# Mutating an antibody Fv against CP12-3

The target is the chloroplastic Calvin cycle protein CP12-3 from Arabidopsis thaliana.

Target sequence: LMMVTKATAKYMGTKMREEKLSEMIEEKVKEATEVCEAEEMSEECRVAWDEVEEVSQARADLRIKLKLLNQDPLESFCQENPETDECRIYED

Starting Fv, with heavy (HC) and light (LC) chains each numbered sequentially: VH: QVQLVQSGAEVKKPGASVKVSCKAFGYAFTSYPIHWVRQAPGQGLEWVGWIKPDDGETNYAQKFQGRVTMTRDTSISTAYMELSRLRSDDTAVYYCARFIKQIGMLDIWGQGTMVTVSS VL: DIQMTQSPSSVSASVGDRVTIACRASESTDAEVNWYQQRPGKAPQLLIYATDILQSGVPSRFSGSGSGTDFTLTINSLQPEDFATYYCQQYYNGRSTFGGGTKLEIK

Structure prediction before any mutation:
């Protein structure tokens, strides 16, 4: 006897998150450049560049994860086929 | 307006020294390292080294170790590069550029200083 | 020390063409690659940073990509003002390293 279970995507969104982080880096570099021209050596200038470093590191970390996931055949398959049974986590 | 303005062209004989200046405008000079990069006529870009204007720390490419000295005067927002014991293959345009460490990029470049070494 | 090898050393192309320039690092460092454009008689200018992000004011026909040791710069729909020399650069372990450059000539 089969029971209907709710499944959620296991491999969804990693590439979209990477693209969003790239957009954030560009945005934060622009912001830091503007803030540091207006408020030289200010706390706001320091924080702005810290944010660039944080987002850049997050993107770098995600790119490493993507590289490792692409070496996993299931991850590559699931990025393109998120609805298949192999790519879903079934909860009770 | 953010810019780097370098000193004028120099003509030197072999064995002499040259000191090139790079004055920063429109930003906090001590907040960003200055890299020095040279380009011989018809050739590519060659990194010489960098200086951190806040504390004067330097790092030189191995090729220039012992012949180059980078200094700065924070009171006039100016970086300097001195190259000694010049020889004809030191003929090049010398650039200064602002370094953004969080990315590893050179976002603003000076106009370049031509140094010609000839007898 | 990291060496950056660019290819080709020169390329001739027509207005409207797509041009791809390669940059290879001698080892994988996880460091990003930056690209600079140098027009004849001028200082280099930052074109692309962090491998694939366009500097402000750079037209969208420019794009960058790559990871590990292999990086590319692509110019879609080449324009006359793109006649220049292009350099890749990486900062790693306290040192900047430039590729040898690629001279782009318009036919």
């Amino acid at each position: 006897l089969m029971m209907v279970t709710k499944a959620t995507a296991k491999y969804m969104g990693t590439k979209m998150r990477e693209e969003k982080l790239s957009e954030m880096i560009e945005e934060k570099v622009k912001e830091a450049t503007e803030v540091c021209e207006a408020e030289e050596m200010s706390e706001e200038c320091r924080v702005a560049w810290d944010e660039v470093e944080e987002v850049s590191q997050a993107r770098a970390d995600l790119r490493i994860k993507l590289k490792l996931l692409n070496q996993d055949p299931l991850e590559s398959f699931c990025q393109e086929n998120p609805e298949t049974d192999e790519c879903r986590i079934y909860e009770d | 307006q953010v810019q780097l303005v370098q000193s004028g062209a120099e003509v030197k004989k072999p064995g002499a020294s040259v000191k090139v200046s790079c004055k920063a405008f429109g930003y906090a000079f001590t907040s960003y390292p200055i890299h020095w990069v040279r380009q011989a006529p018809g050739q590519g870009l060659e990194w010489v080294g960098w200086i951190k204007p806040d504390d004067g720390e330097t790092n030189y490419a191995q090729k220039f170790q012992g012949r180059v000295t980078m200094t700065r005067d924070t009171s006039i927002s100016t970086a300097y590069m001195e190259l000694s014991r010049l020889r004809s293959d030191d003929t090049a345009v010398y650039y200064c550029a602002r370094f953004i460490k969080q990315i590893g990029m050179l976002d603003i470049w000076g106009q370049g200083t031509m140094v010609t070494v000839s007898s | 020390d990291i060496q950056m090898t660019q290819s080709p050393s020169s390329v001739s192309a027509s207005v409207g063409d797509r041009v791809t320039i390669a940059c290879r690092a001698s080892e994988s460092t996880d460091a990003e690659v930056n690209w600079y454009q140098q027009r004849p008689g001028k200082a280099p200018q930052l074109l692309i940073y962090a491998t694939d992000i366009l500097q402000s004011g750079v037209p969208s026909r420019f794009s960058g990509s790559g990871s590990g040791t292999d990086f590319t710069l692509t110019i879609n729909s080449l324009q006359p003002e793109d006649f220049a020399t292009y350099y890749c650069q990486q900062y790693y372990n306290g040192r900047s390293t430039f590729g040898g450059g690629t001279k782009l000539e318009i036919k």

All structures and changes in binding here are predictions, not measurements.

## Step 1: HC S31M and Y32F

With HC S31M and Y32F in CDR-H1, the design ranks higher than the start and becomes the parent sequence. HC S31 only grazes target M41, whereas methionine lies against target M41, C45 and R46. HC F32 gives up the tyrosine's hydrogen bond to target W49 but stays against that ring and adds target C36. More nonpolar contact probably helps, though neither mutation is tested alone.

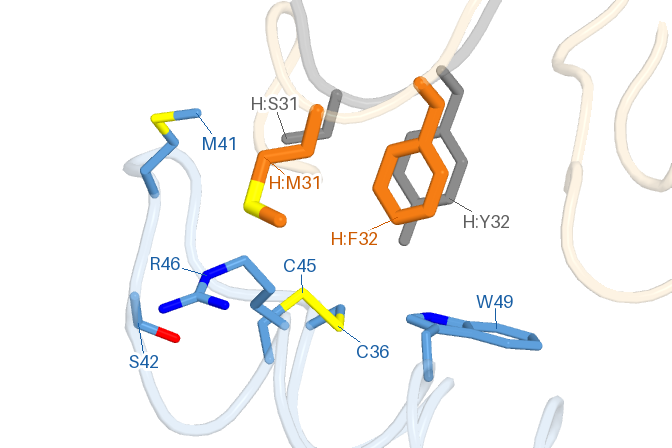
HC S31M and Y32F, with old side chains gray, new ones orange, and target residues including C36, M41, C45 and W49 blue. Throughout, dashed lines are the polar contacts of just the one model drawn; the description keeps to bonds found in a majority of the models.

## Step 2: HC M31S and I103L, LC V33A

HC M31S, HC I103L and LC V33A leave the ranking about level, so the parent sequence stays. Serine loses the methionine's contacts, HC L103 keeps target V52, and LC position 33 makes no lasting contact either way. Gains elsewhere, including HC M105 against target W49, may compensate, or the methionine at HC 31 may contribute little.

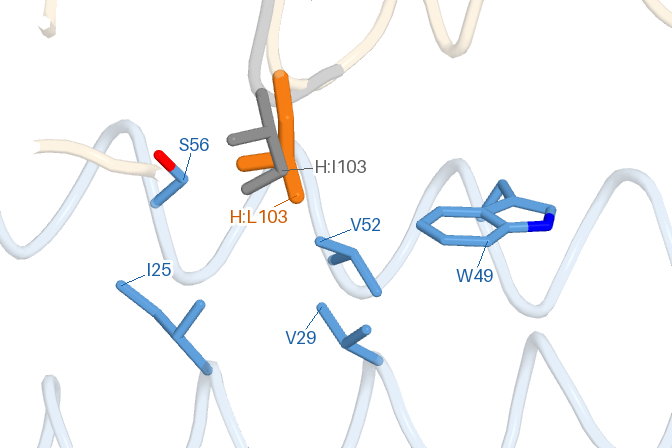
HC I103L with target I25, V29, W49 and V52.

## Step 3: HC A28L and T30L

The CDR-H1 pair HC A28L and T30L ranks about the same and is not kept. HC L28 spreads beyond target E39 to C36, A38, S42 and C45, and forms a backbone hydrogen bond with C36. HC L30 loses the threonine's faint contact with target M41. The contacts do not explain why this broader coverage brings no gain.

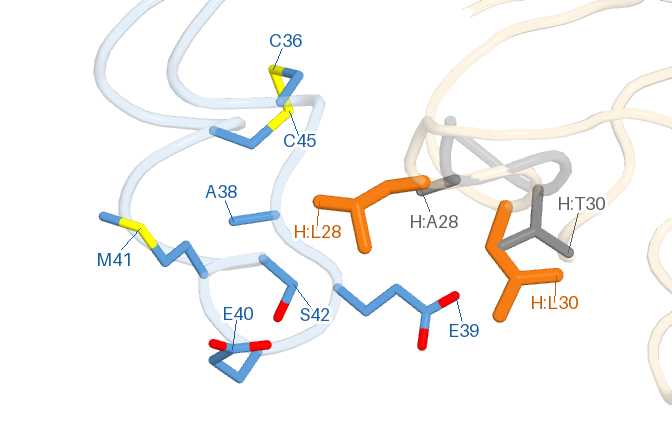
HC A28L and T30L with target C36, E39, M41, S42 and C45.

## Step 4: HC Y27K and A28L

Combining HC Y27K with A28L also makes little difference to the ranking, and the parent sequence stands. Where the tyrosine only brushes the target, lysine forms a salt bridge with target E40. HC L28 again covers target C36, S42 and C45. A charge pair on a loop may barely repay the cost of shedding water.

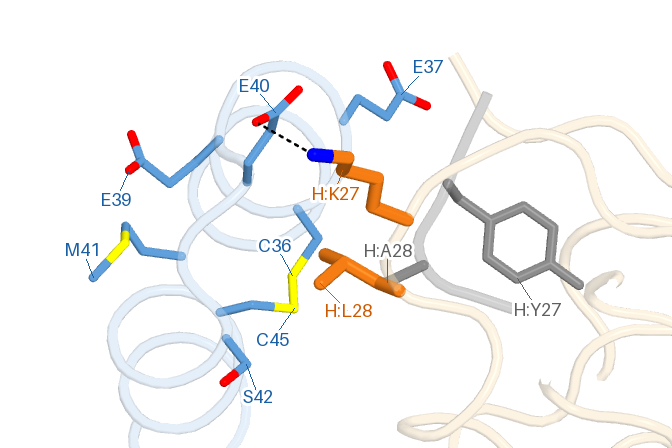
HC Y27K and A28L with target C36, E40, S42 and C45.

## Step 5: HC Q102D, LC E32Q

HC Q102D in CDR-H3 with LC E32Q in CDR-L1 ranks far lower and is dropped. HC Q102 rests against target W49 and E53, while aspartate loses W49 and puts a negative charge beside E53. LC Q32 trades a salt bridge with target R59 for hydrogen bonds to R59 and R63. Both the repulsion and the lost charge pair are plausible causes.

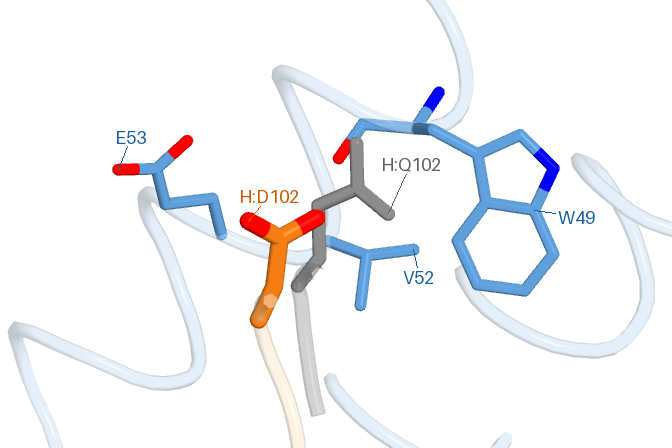
HC Q102D with target W49, V52 and E53.

## Step 6: LC E32Y and D52R

The design carrying LC E32Y and D52R ranks lower, leaving the parent sequence in place. Originally both acids pair with target R59, and LC D52, in CDR-L2, also pairs with target R63. The mutant takes a different pose, in which LC R52 forms a salt bridge with target E26 and LC Y32 hydrogen-bonds to target E26 and R59. The acids seem to anchor the Fv at the two arginines, and the new contacts apparently do not replace them.

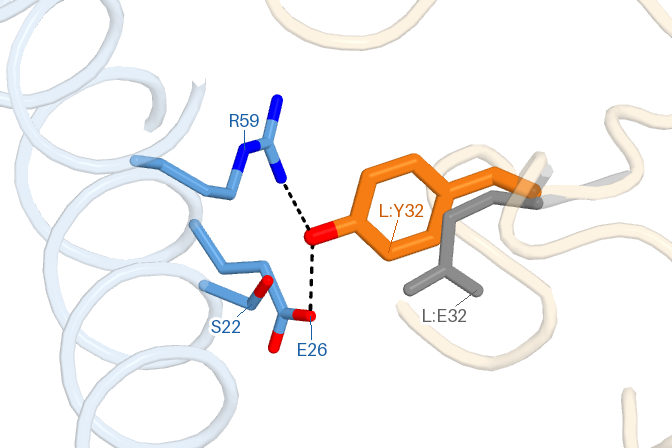
LC E32Y with target S22, E26 and R59, the old binder overlaid on the new pose.

## Step 7: HC M31N, LC S96W

HC M31N with LC S96W in CDR-L3 ranks level with the parent sequence and is set aside. Asparagine loses target M41, stays against C45 and R46, and hydrogen-bonds to S42 and R46. LC position 96 has no stable target contact before or after. Polar bonds at HC 31 appear able to stand in for methionine's packing.

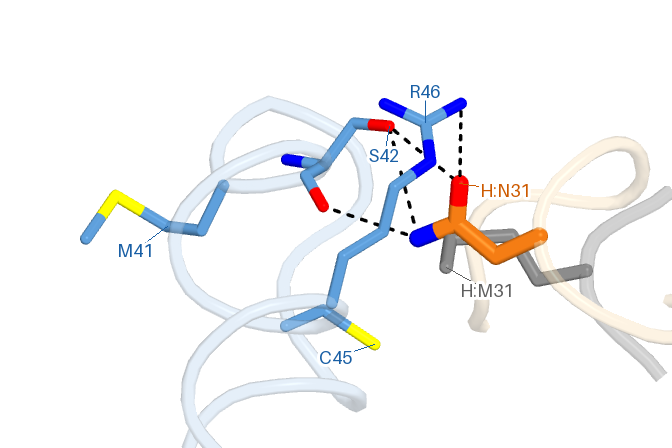
HC M31N with target M41, S42, C45 and R46.

## Step 8: HC A28S, LC E32D and I53V

Together, HC A28S, LC E32D and LC I53V rank lower and are discarded. HC S28 touches target M41 instead of E39, and LC D32 keeps the salt bridge to target R59 while adding one to R63. In CDR-L2, the smaller LC V53 retains target E26 but loses I25. Since the charge pairing survives, lost hydrophobic contact is a reasonable suspect, although it is not isolated.

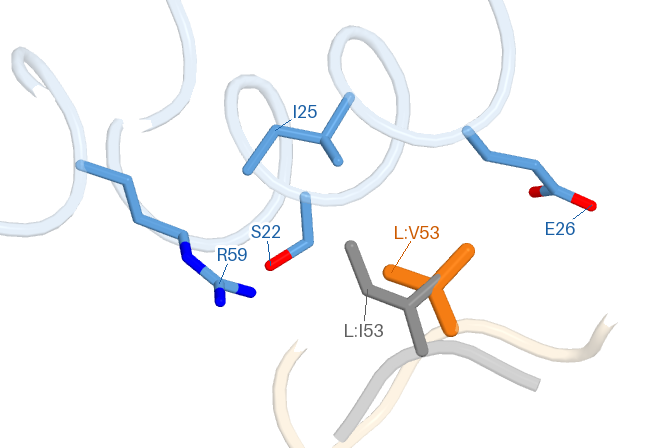
LC I53V with target S22, I25, E26 and R59.

## Step 9: HC Q102I, LC I53Q

After HC Q102I and LC I53Q, the design ranks far lower, and neither is kept. In the parent sequence, HC Q102 contacts target W49 and E53, and LC I53 contacts target I25 and E26. The mutant cannot be placed reliably on the target, so there are no new contacts to interpret. A polar amide may suit target I25 poorly, or branched isoleucine may fit CDR-H3 badly.

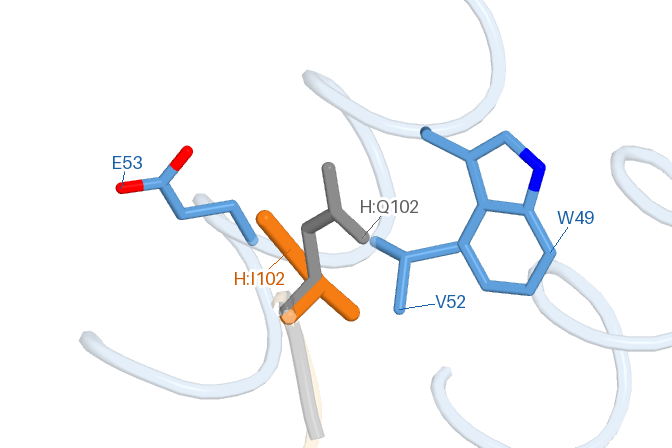
HC Q102I with target W49, V52 and E53.

## Step 10: HC K101P and Q102P

Two prolines in CDR-H3, HC K101P and Q102P, rank slightly higher and enter the parent sequence. HC K101 has no persistent contact, but P101 sits against target W49. HC P102 keeps target W49 and E53 and adds V52. Proline rings pack well on aromatic side chains and may also stiffen the loop. Meanwhile HC Y27, A28 and F32 gain contacts with target E37.

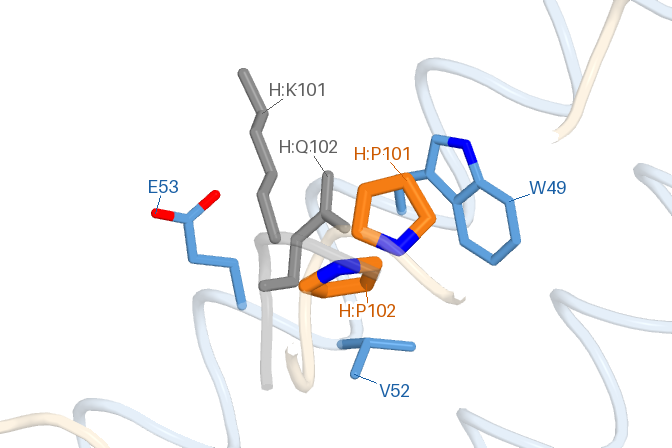
HC K101P and Q102P with target W49, V52 and E53.

## Step 11: HC M31Q and M105N, LC I53S

HC M31Q, HC M105N and LC I53S rank far lower than the new parent sequence and are rejected. HC Q31 still touches target C36 and C45 and hydrogen-bonds to the E39 backbone. HC N105, in CDR-H3, loses a marginal contact with target V29, and LC S53 loses target I25. Removing nonpolar cover from this face of the helix may outweigh the added CDR-H1 bonds.

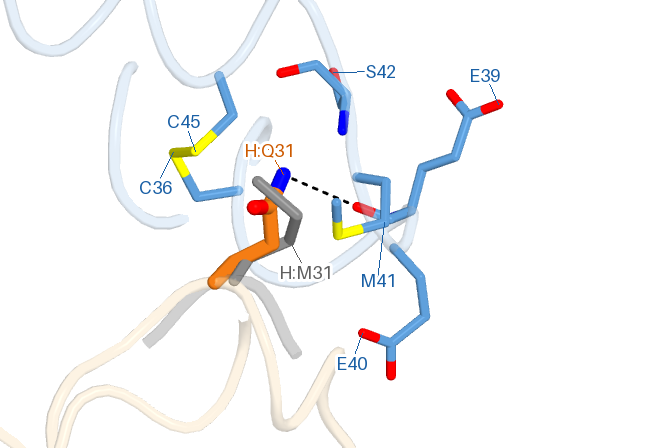
HC M31Q with target C36, E39, E40, M41 and C45.

## Step 12: HC M31N and I103M, LC R95I

With HC M31N, HC I103M and LC R95I, the design ranks higher, and all three carry forward. HC N31 keeps methionine's contacts with target C36 and C45 and adds hydrogen bonds to the backbone of C36, E39, M41 and S42. A short amide suits a loop whose backbone groups are free to bond. The backbones of HC F29 and T30 also bond to target E40.

HC M103 keeps target V29 and exchanges V52 for I25, while LC position 95 in CDR-L3 stays out of steady contact. HC M31N was part of a level result in step 7, so any benefit may depend on the prolines, or the gain may come from its companions here.

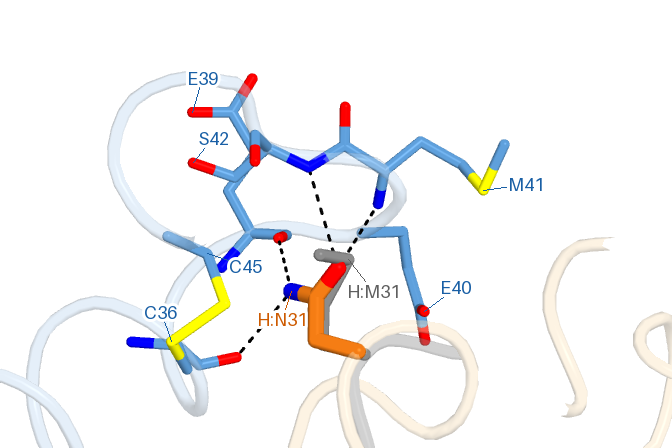
HC M31N with target C36, E39, M41, S42 and C45.

## Step 13: HC N31S, P102Q and M103I

Restoring three starting residues through HC N31S, P102Q and M103I ranks lower, so the parent sequence holds. Serine keeps most of the bonds to the target backbone but loses S42 and the contact with C45, and HC F29 and T30 lose their backbone bonds to target E40. HC Q102 gives up target V52, and HC I103 returns from target I25 to V52. Any of these losses could contribute.

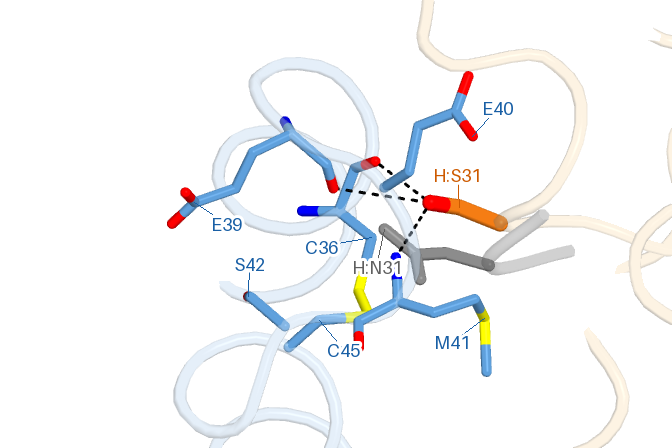
HC N31S with target C36, E39, M41, S42 and C45.

## Step 14: HC P101K and P102Q

Reversing only the prolines, with HC P101K and P102Q, ranks lower and is not adopted. HC K101 leaves target W49, and HC Q102 loses target V52 while gaining a hydrogen bond to D50. The pose shifts, and HC Y27 and A28 lose target E37. This mirrors step 10 and supports the prolines as a pair, perhaps because they also help position CDR-H1.

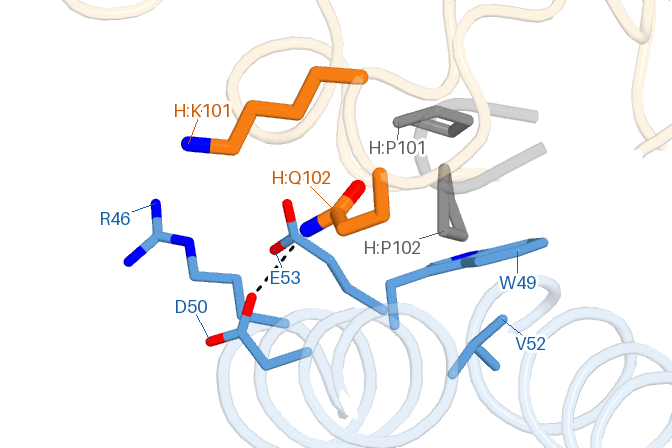
HC P101K and P102Q with target W49, D50, V52 and E53.

## Final design

The best design is that of step 12, which ranks far higher than the start and has a confidently predicted interface. It carries HC S31N, Y32F, K101P, Q102P and I103M, plus LC R95I.

Final sequence: VH: QVQLVQSGAEVKKPGASVKVSCKAFGYAFTNFPIHWVRQAPGQGLEWVGWIKPDDGETNYAQKFQGRVTMTRDTSISTAYMELSRLRSDDTAVYYCARFIPPMGMLDIWGQGTMVTVSS VL: DIQMTQSPSSVSASVGDRVTIACRASESTDAEVNWYQQRPGKAPQLLIYATDILQSGVPSRFSGSGSGTDFTLTINSLQPEDFATYYCQQYYNGISTFGGGTKLEIK

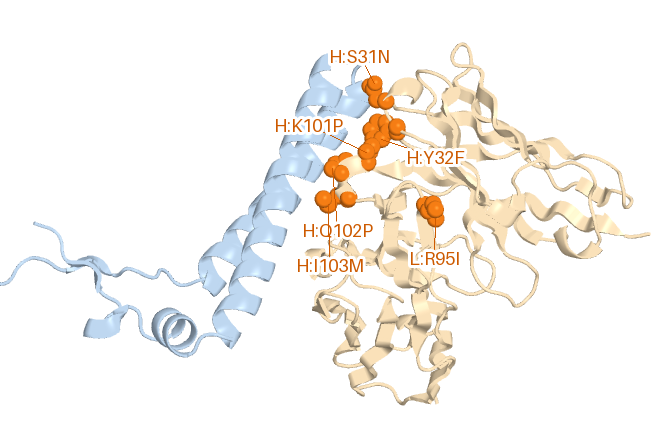
The final complex, with the target pale blue, the binder pale orange and side chains that differ from the start as orange spheres.

## What this target wants from a binder

Along target C36 to C45, the predictions favor a CDR-H1 that hydrogen-bonds to the loop backbone, with a short amide at HC 31 and a phenylalanine at HC 32 spanning target C36 and W49. Around target W49 and V52, they favor compact nonpolar rings, supplied by prolines at HC 101 and 102. Over target I25 and V29, the best models place hydrophobic side chains, LC I53 and HC M103. Opposite target R59 and R63, they keep acids at LC 32 and 52.

The predictions argue against an acid at HC 102 beside target E53, removal of the LC acids, and smaller or polar residues at LC 53, although each warning comes from combined mutations. Extra bulk at HC 28 adds contacts without improving predicted binding in either pairing tried.